# Engineering a nanobody against a single-stranded DNA-binding protein

The target was the single-stranded DNA-binding protein from Chloroflexota.

Target sequence: MAVNKFYGIGNLGKDPEIKFLEGGNSVCKFSIAITEKWTKDGEKQERTEWVNIEAWGKLAELAAEYLKKGSKCFVEGKLKTDKYQKEGQDHYMTKVVAHTIQFLDKKEGGQGQESPGGLAPADDCPF

Starting nanobody, numbered sequentially along the chain: QVQLQESGGGVVGPGGSLRLACAFSGRTFSDYTMAWFRQTPGEERDFVAAITSTGKIKSYGDFVEGRFTITRDNAKNTVNLQMNFLKPEDTADYYCAAYEPTYYYDGKVYWGQGTQVTVSS

Folding the sequences together gives this model.
Amino acid sequence: MAVNKFYGIGNLGKDPEIKFLEGGNSVCKFSIAITEKWTKDGEKQERTEWVNIEAWGKLAELAAEYLKKGSKCFVEGKLKTDKYQKEGQDHYMTKVVAHTIQFLDKKEGGQGQESPGGLAPADDCPF
Amino acid sequence: QVQLQESGGGVVGPGGSLRLACAFSGRTFSDYTMAWFRQTPGEERDFVAAITSTGKIKSYGDFVEGRFTITRDNAKNTVNLQMNFLKPEDTADYYCAAYEPTYYYDGKVYWGQGTQVTVSS
């Protein structure tokens, strides 16, 4: 028995990229920055993890439609590592194949700039 | 049952224009993402253009270089491909495709019969 689950909340670094495939569904790719902050010996510390996300089908279309650079989202899915060759050497890329994406910036009915998204982290919550 | 019927193909000189249409029936058109692919004999199908069910996202193959425009009309259940500045390399069978609205990577793609576009001098 194995468990392979990913849960993350982060912000997109670029607009998502969607592609439409002949033999299957559409696929949307993007990355999220997951930033952790803490205090050590009175000093603020920060670490950012970049996670590659891949969504398929209707989820891919929704991601491409509703996400853009800077958007905040929640992702649930599974890790998958692809192996590929570059200049004769093995390289590996780990990504999350998303099962659920929740769009956490839906607040300005679209795209307003007085975005509650900037405020939401303050009350947080829950969101 | 989704059914797709392309029309608008034909013969045109280099630099000319054609407008392809694809009629969709059998299901609720506004739920489907639509695309165009093209194929020359003996080769794989190439992606030409796609438009999401809402029409908000359009995507084009690199070779399009701004020459083609995909649009949809949900009232008429059609998707169109306006092709301008046609080159001999654009000669191919053009196929309409409809993407089943599923969250699975193995969702079904429905295909039309194709319409031939020939660009010759």

All structures and binding outcomes here were computed, and none was checked by experiment.

## CDR3 and the surface around target Asn25 and Trp56

Basically, the binder substitutions Asp31Lys, Lys56Arg, Tyr103Asp and Tyr105Gly pushed predicted binding downward. Tyr103 had rested against target Lys58 and Leu59, and Tyr105 against target Trp56, but their replacements only grazed this surface. Arg56 kept the salt bridge to target Glu65, and position 31 had contributed little contact, so losing the two aromatic rings was the likeliest cause. The starting design remained the current lead.

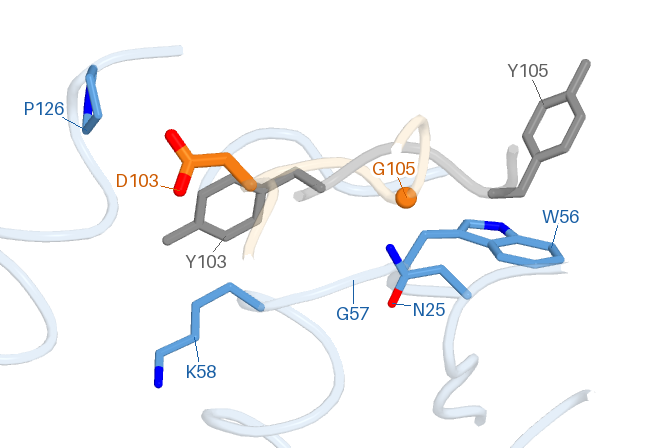
Tyr103Asp and Tyr105Gly, with the old binder laid onto the new pose, showing old side chains in gray, new ones in orange, and target Asn25, Trp56 and Lys58 in blue. Each close-up shows one of several predicted models, with close polar atoms joined by dashes; the text goes by what most predictions agree on, which may be fewer bonds.

Predicted binding to the target, given Tyr99Ile, Tyr103Phe, Gly107Leu and Val109Lys, dropped sharply. The variant could not be placed reliably, so its contacts were unknown. Binder Tyr99 had lain against target Phe20 and Asn25 and hydrogen-bonded to the Leu21 backbone. Isoleucine lacks both its ring and its hydroxyl, although any of the four substitutions could have contributed.

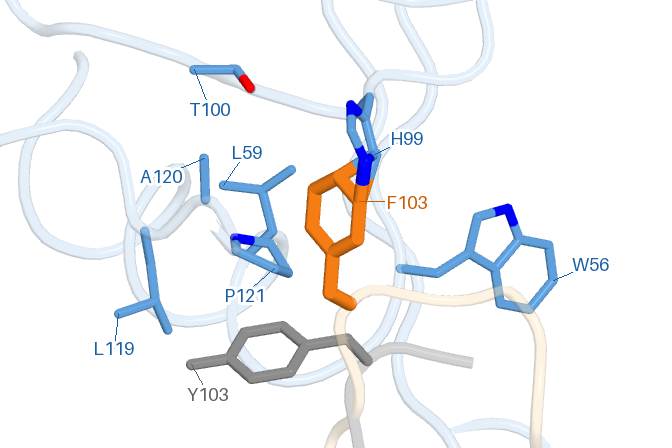
Tyr103Phe, with target Trp56, Leu59 and Leu119.

For the variant with Ile57Val, Tyr104Lys, Asp106Ser and Val109Ile, predicted binding improved. Val57 still sat against target Ala64 and Glu65, and Ile109 against Gly24, while Lys104 and Ser106 only brushed the target. Elsewhere, binder Tyr99 gained contact with target Gly24 and Tyr105 gained a backbone hydrogen bond to Asn25, but binder Thr52, Ser53 and Tyr103 each lost an interaction. These mixed changes did not single out a cause. The variant became the current lead, carrying all four substitutions forward.

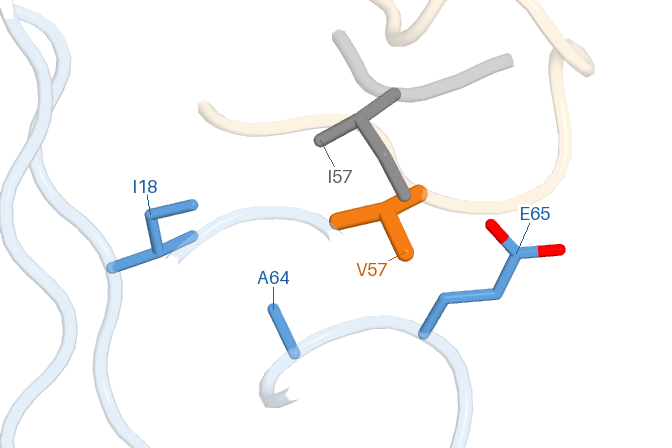
Ile57Val, with target Ile18, Ala64 and Glu65.

It was through Val57Ile, Tyr99Arg and Ile109Val that the binder was next modified, and its predicted affinity fell steeply. No dependable complex emerged. Two substitutions merely restored starting residues that had supported a bound pose, which pointed to Tyr99Arg. A flexible, charged arginine was presumably a poor replacement for a ring lying against target Phe20, Leu21 and Gly24.

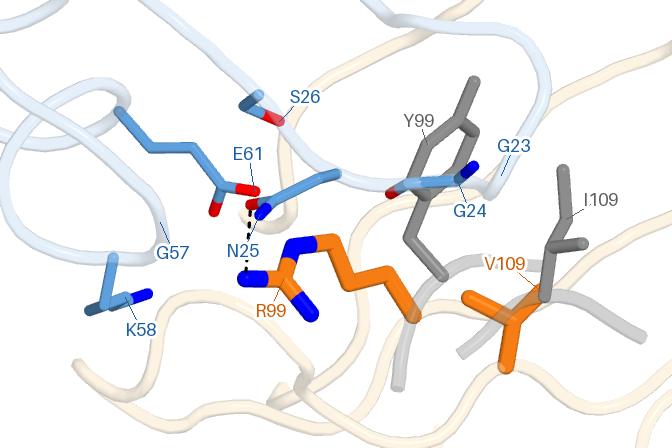
Tyr99Arg and Ile109Val, with target Gly24, Asn25, Ser26 and Glu61.

Taken together, Thr33Ser, Tyr105Phe and Ile109Leu pushed predicted binding neither up nor down. Ser33 retained a hydroxyl, the hydrogen bond to target Glu61 and the contact with Phe20. Phe105 still lay against target Trp56, although the hydrogen bond to the Ala98 backbone was gone, and Leu109 reached target Glu22 as well as Gly24. These conservative substitutions seemed to preserve the chemistry that mattered, but they were not carried forward.

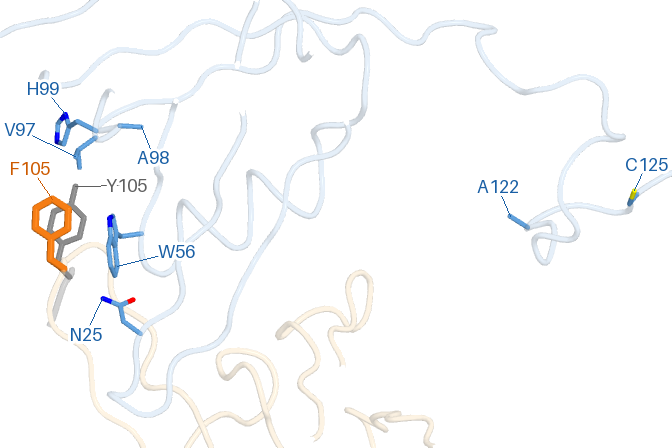
Tyr105Phe, with target Asn25, Trp56, Val97 and Ala98.

## CDR2 and CDR3 around target Phe20 and Lys58

Modelled binding, given Ser53Thr, Ser59Glu, Tyr99Met and Lys104Tyr, dropped far below that of the current lead. The nanobody had no trustworthy position on the target. Removing the ring and hydroxyl of Tyr99 was again a plausible cause, though Glu59 also introduced a negative charge where serine had touched target Phe20.

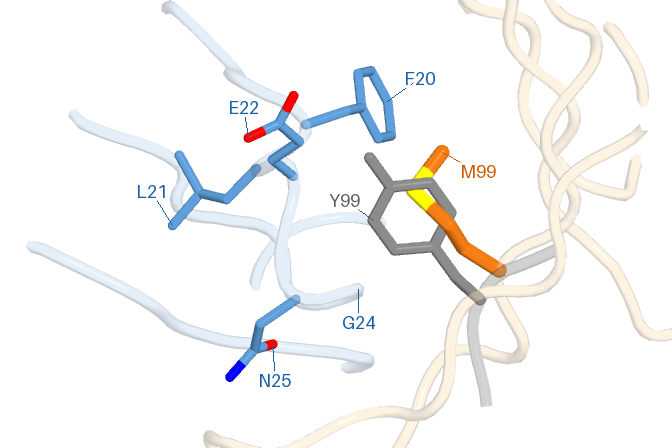
Tyr99Met, with target Phe20, Leu21, Gly24 and Asn25.

For the variant with Ser53Trp, Lys58Thr and Ser59Lys, all in CDR2, binding was predicted to improve. Ser53 had hardly reached target Lys58, whereas Trp53 lay against it, perhaps because a broad indole ring suits the long hydrocarbon stem of lysine. Lys59 kept the contact with target Phe20, and the binder's own position 58 made no steady contact before or after.

Binder Thr33 and Thr52 gained packing against target Glu61, and Thr52 against Phe20, while Tyr99 let go of target Phe20 and Leu21. No substitution was tested alone, and all three passed into the new current lead.

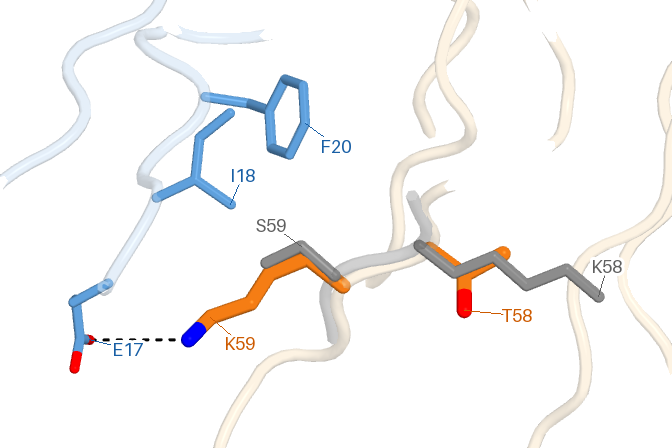
Ser59Lys and Lys58Thr, with target Glu17, Ile18 and Phe20.

The binder was then modified through Lys56Arg, Pro101Ile, Thr102Asn and Tyr105Phe, and its computed affinity fell greatly. Thr102 had formed a backbone-to-backbone hydrogen bond with target Lys58, which Asn102 scarcely touched. Ile101 kept proline's partners, Phe105 stayed on target Trp56, and Arg56 even gained a salt bridge to target Glu65 and a hydrogen bond to Tyr66. Replacing the rigid proline and its neighbour may have shifted the CDR3 backbone enough to outweigh those gains.

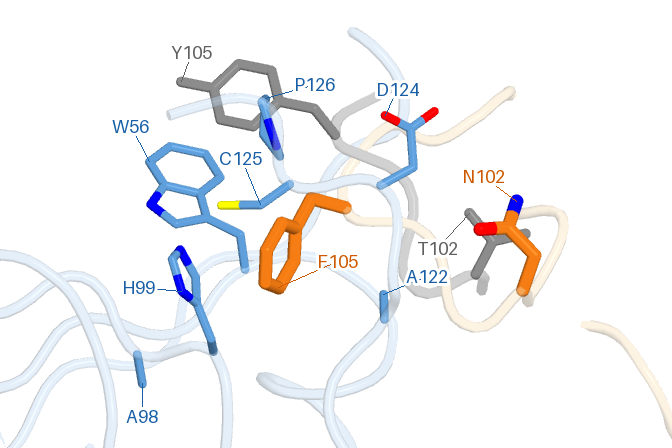
Tyr105Phe and Thr102Asn, with target Trp56, Cys125 and Pro126.

## The target's Glu22 turn and the Lys58 end of its helix

In essence, Trp53Ser, Lys104Glu, Tyr105Asn and Ile109Arg pushed expected binding downward. Ser53 exchanged packing against target Lys58 for a hydrogen bond, and Asn105 still touched target Trp56 but lost the backbone hydrogen bond to Asn25. Arg109 added hydrogen bonds to the backbone of target Glu22 and Gly24, yet binder Glu44 now lay near the like-charged Glu22. Repulsion there and the loss of two aromatic side chains may have cost more than the new bonds returned.

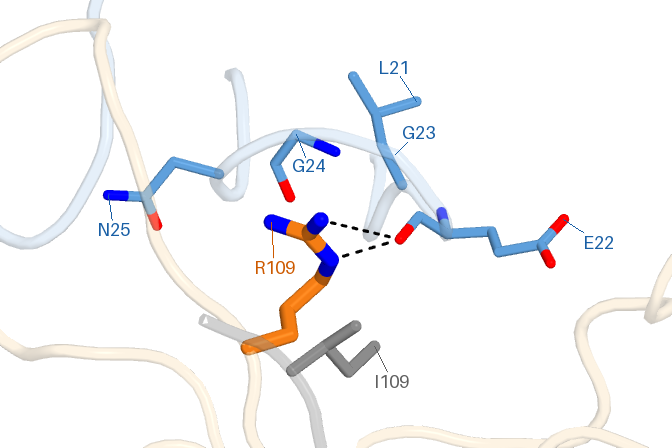
Ile109Arg, with target Glu22, Gly23 and Gly24.

Binding to the target, given Thr102Ser, Tyr103Asp and Ile109Val, was predicted to drop sharply. Tyr103 had covered target Lys58, Leu59, Gly118 and Leu119, whereas Asp103 made no lasting contact. A short, charged side chain probably suited this largely nonpolar patch poorly. Ser102 also lost the backbone hydrogen bond to target Lys58, while Val109 kept its contacts with target Gly23 and Gly24.

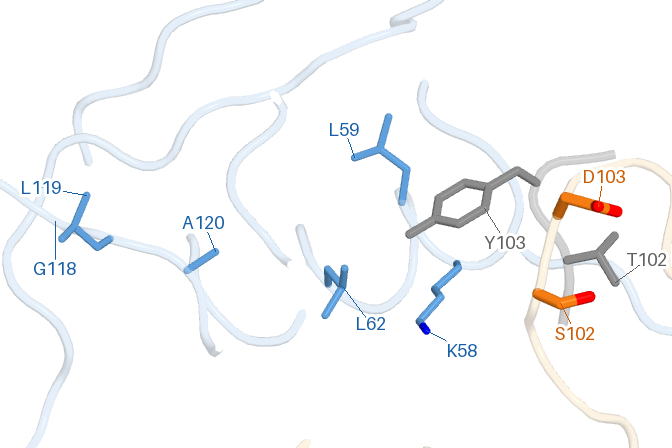
Tyr103Asp and Thr102Ser, with target Lys58, Leu59, Gly118 and Leu119.

For the variant with Thr102Glu, Lys104Glu and Gly107Ser, predicted binding persisted essentially unchanged. Glu102 preserved the backbone hydrogen bond with target Lys58, showing that this bond did not require threonine in the model. Glu104 gained a backbone hydrogen bond to target Asn25, and Ser107, like glycine, only skimmed Gly23 and Gly24. Gains and losses elsewhere may have cancelled out, and the current lead was kept.

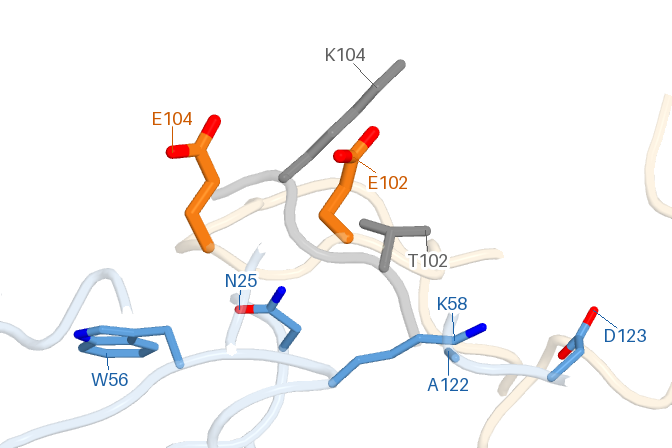
Thr102Glu and Lys104Glu, with target Asn25, Trp56 and Lys58.

## The target face bearing Phe20, Glu61 and Glu65

It was through Ala50Tyr, Pro101Asn and Tyr105Asn that the binder was next altered, and its predicted affinity fell steeply. Without a credible bound structure, only the old contacts offered clues. Ala50 had sat against target Phe20, where tyrosine may have been too bulky. The variant also gave up the proline lying against target Lys58 and Glu61 and the ring lying against Trp56.

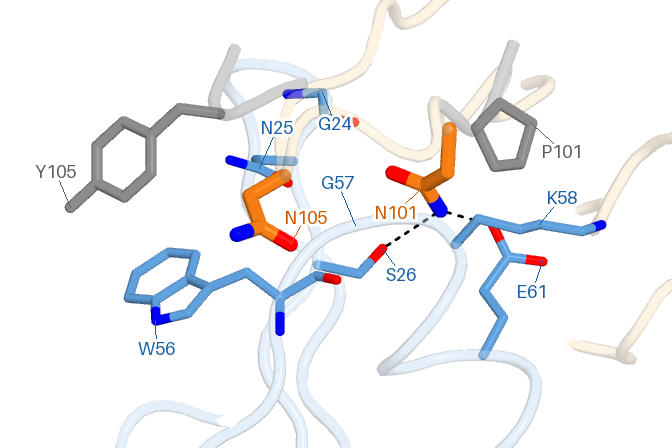
Pro101Asn and Tyr105Asn, with target Asn25, Trp56, Lys58 and Glu61.

Basically, Thr54Ile, Thr102Ile and Ser106Tyr pushed modelled binding far downward. Ile54 touched target Glu65 and Tyr66 but, having no hydroxyl, lost threonine's hydrogen bond to Glu65. Ile102 kept its backbone bond, and Tyr106 made only glancing contact. A nonpolar group beside the glutamate may have been costly, as may the loss of binder Tyr99's hydrogen bonds to target Ser26 and Glu61.

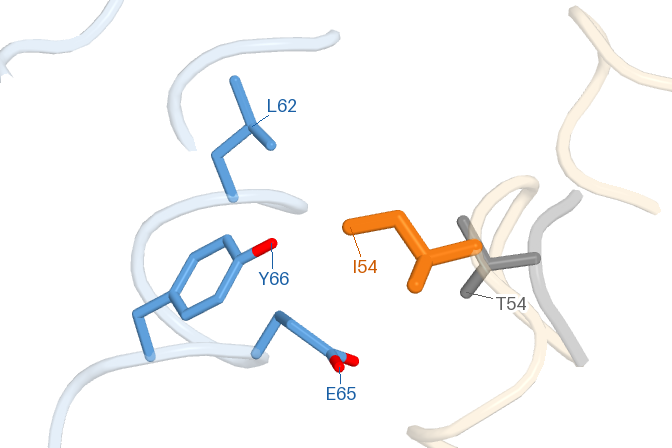
Thr54Ile, with target Leu62, Glu65 and Tyr66.

Computed binding, given Thr33Asn, Thr52Asn, Tyr105Asn and Gly107Tyr, dropped greatly. The model settled on no reliable arrangement of the two proteins. Both threonines had nestled against target Phe20 and Glu61, with Thr33 also hydrogen-bonding to Glu61. Asparagine, lacking their methyl group, may have fitted poorly beside the phenyl ring, but this could not be separated from the CDR3 substitutions.

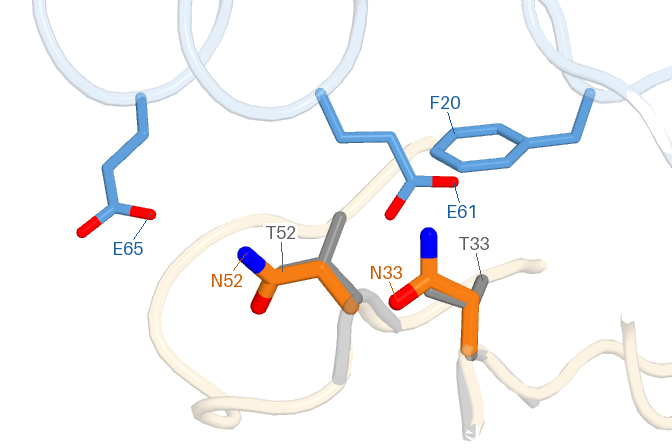
Thr33Asn and Thr52Asn, with the variant laid onto the earlier design's pose beside target Phe20, Glu61 and Glu65.

For the variant with Val57Leu, Tyr99Asp, Pro101Val and Thr102Ile, predicted binding deteriorated severely. Its placement was too uncertain to assign contacts. In the current lead, Tyr99 spanned target Gly24 and Asn25 and hydrogen-bonded to Ser26 and Glu61. Aspartate was probably too short for that role and might have repelled Glu61, while the loss of binder Pro101 could have added to the damage.

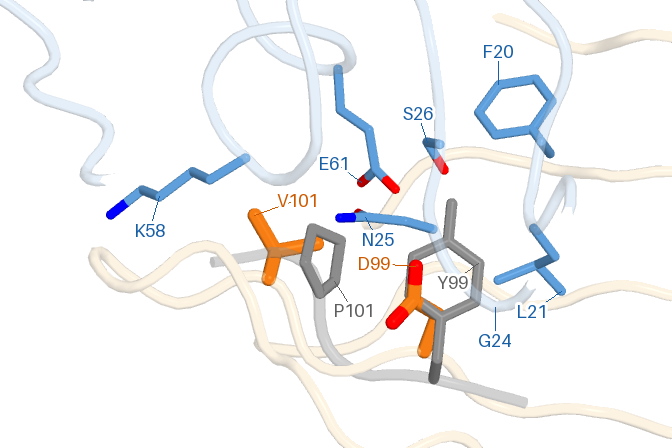
Tyr99Asp and Pro101Val, with target Gly24, Asn25, Ser26, Lys58 and Glu61.

The binder was modified through Thr54Ser, Pro101Asn, Tyr103His and Tyr105Phe, and its expected affinity fell. Ser54 kept the hydrogen bond to target Glu65, and Asn101 formed one to Glu61. His103 made a backbone hydrogen bond with target Lys58 but lost tyrosine's packing, while Phe105 left target Trp56 for His99, Cys125 and Pro126. Binder Thr52 and Trp53 lost packing too, suggesting that the added polar bonds did not compensate for a looser fit.

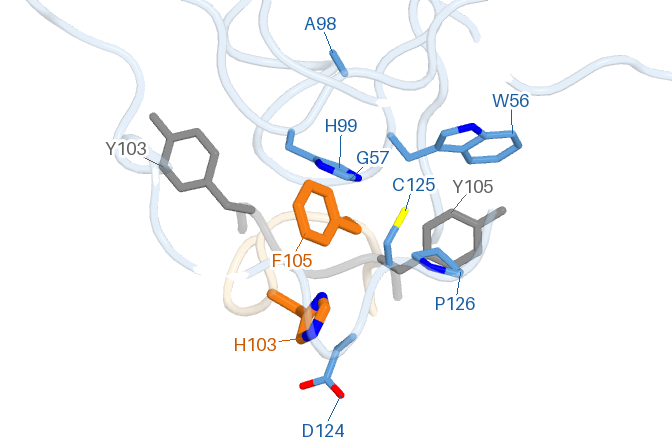
Tyr105Phe and Tyr103His, with the old binder laid onto the new pose beside target Trp56, His99, Cys125 and Pro126.

## The interface as a whole

The best design combined Ile57Val, Tyr104Lys, Asp106Ser and Val109Ile with Ser53Trp, Lys58Thr and Ser59Lys. Its interface was modelled with confidence, and its predicted binding was far better than that of the starting nanobody.

Final sequence: QVQLQESGGGVVGPGGSLRLACAFSGRTFSDYTMAWFRQTPGEERDFVAAITWTGKVTKYGDFVEGRFTITRDNAKNTVNLQMNFLKPEDTADYYCAAYEPTYKYSGKIYWGQGTQVTVSS

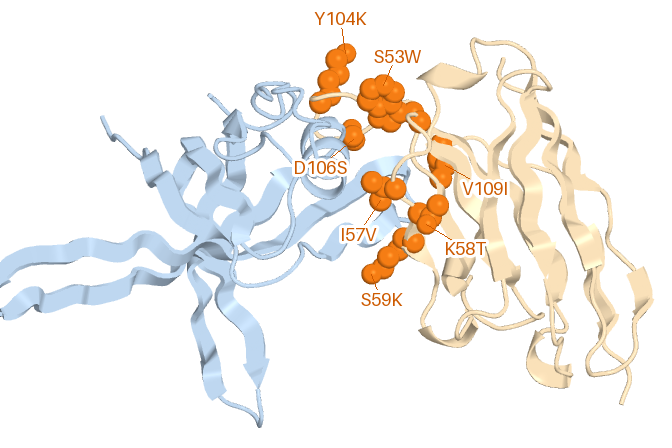
The whole final complex, with the target in pale blue, the binder in pale orange and the side chains that differ from the start as orange spheres.

The predictions favored an aromatic CDR3, with binder Tyr99 between the target's Gly24 region and Glu61, Tyr103 over target Lys58 and Leu59, and Tyr105 against target Trp56. Phenylalanine at 105 was tolerated in one combination. They also favored keeping binder Pro101 and the backbone hydrogen bond from position 102 to target Lys58.

Around target Phe20 and Glu61, the preferred binder residues were small ones at 33, 50 and 52, with a hydroxyl at 33 for Glu61 and another at 54 for Glu65. The best design also set Trp53 against target Lys58 and aliphatic side chains at 57 and 109 against Ala64 and Gly24, respectively. Its unvaried framework supplied Phe47 against target Phe20, and Phe37, Arg45 and Trp111 against Glu22.

Because substitutions came in groups, these preferences remained inferences. The predictions weighed most consistently against replacing binder Tyr99, Pro101 or Tyr103 and against removing the ring at 105, even where new hydrogen bonds appeared in exchange.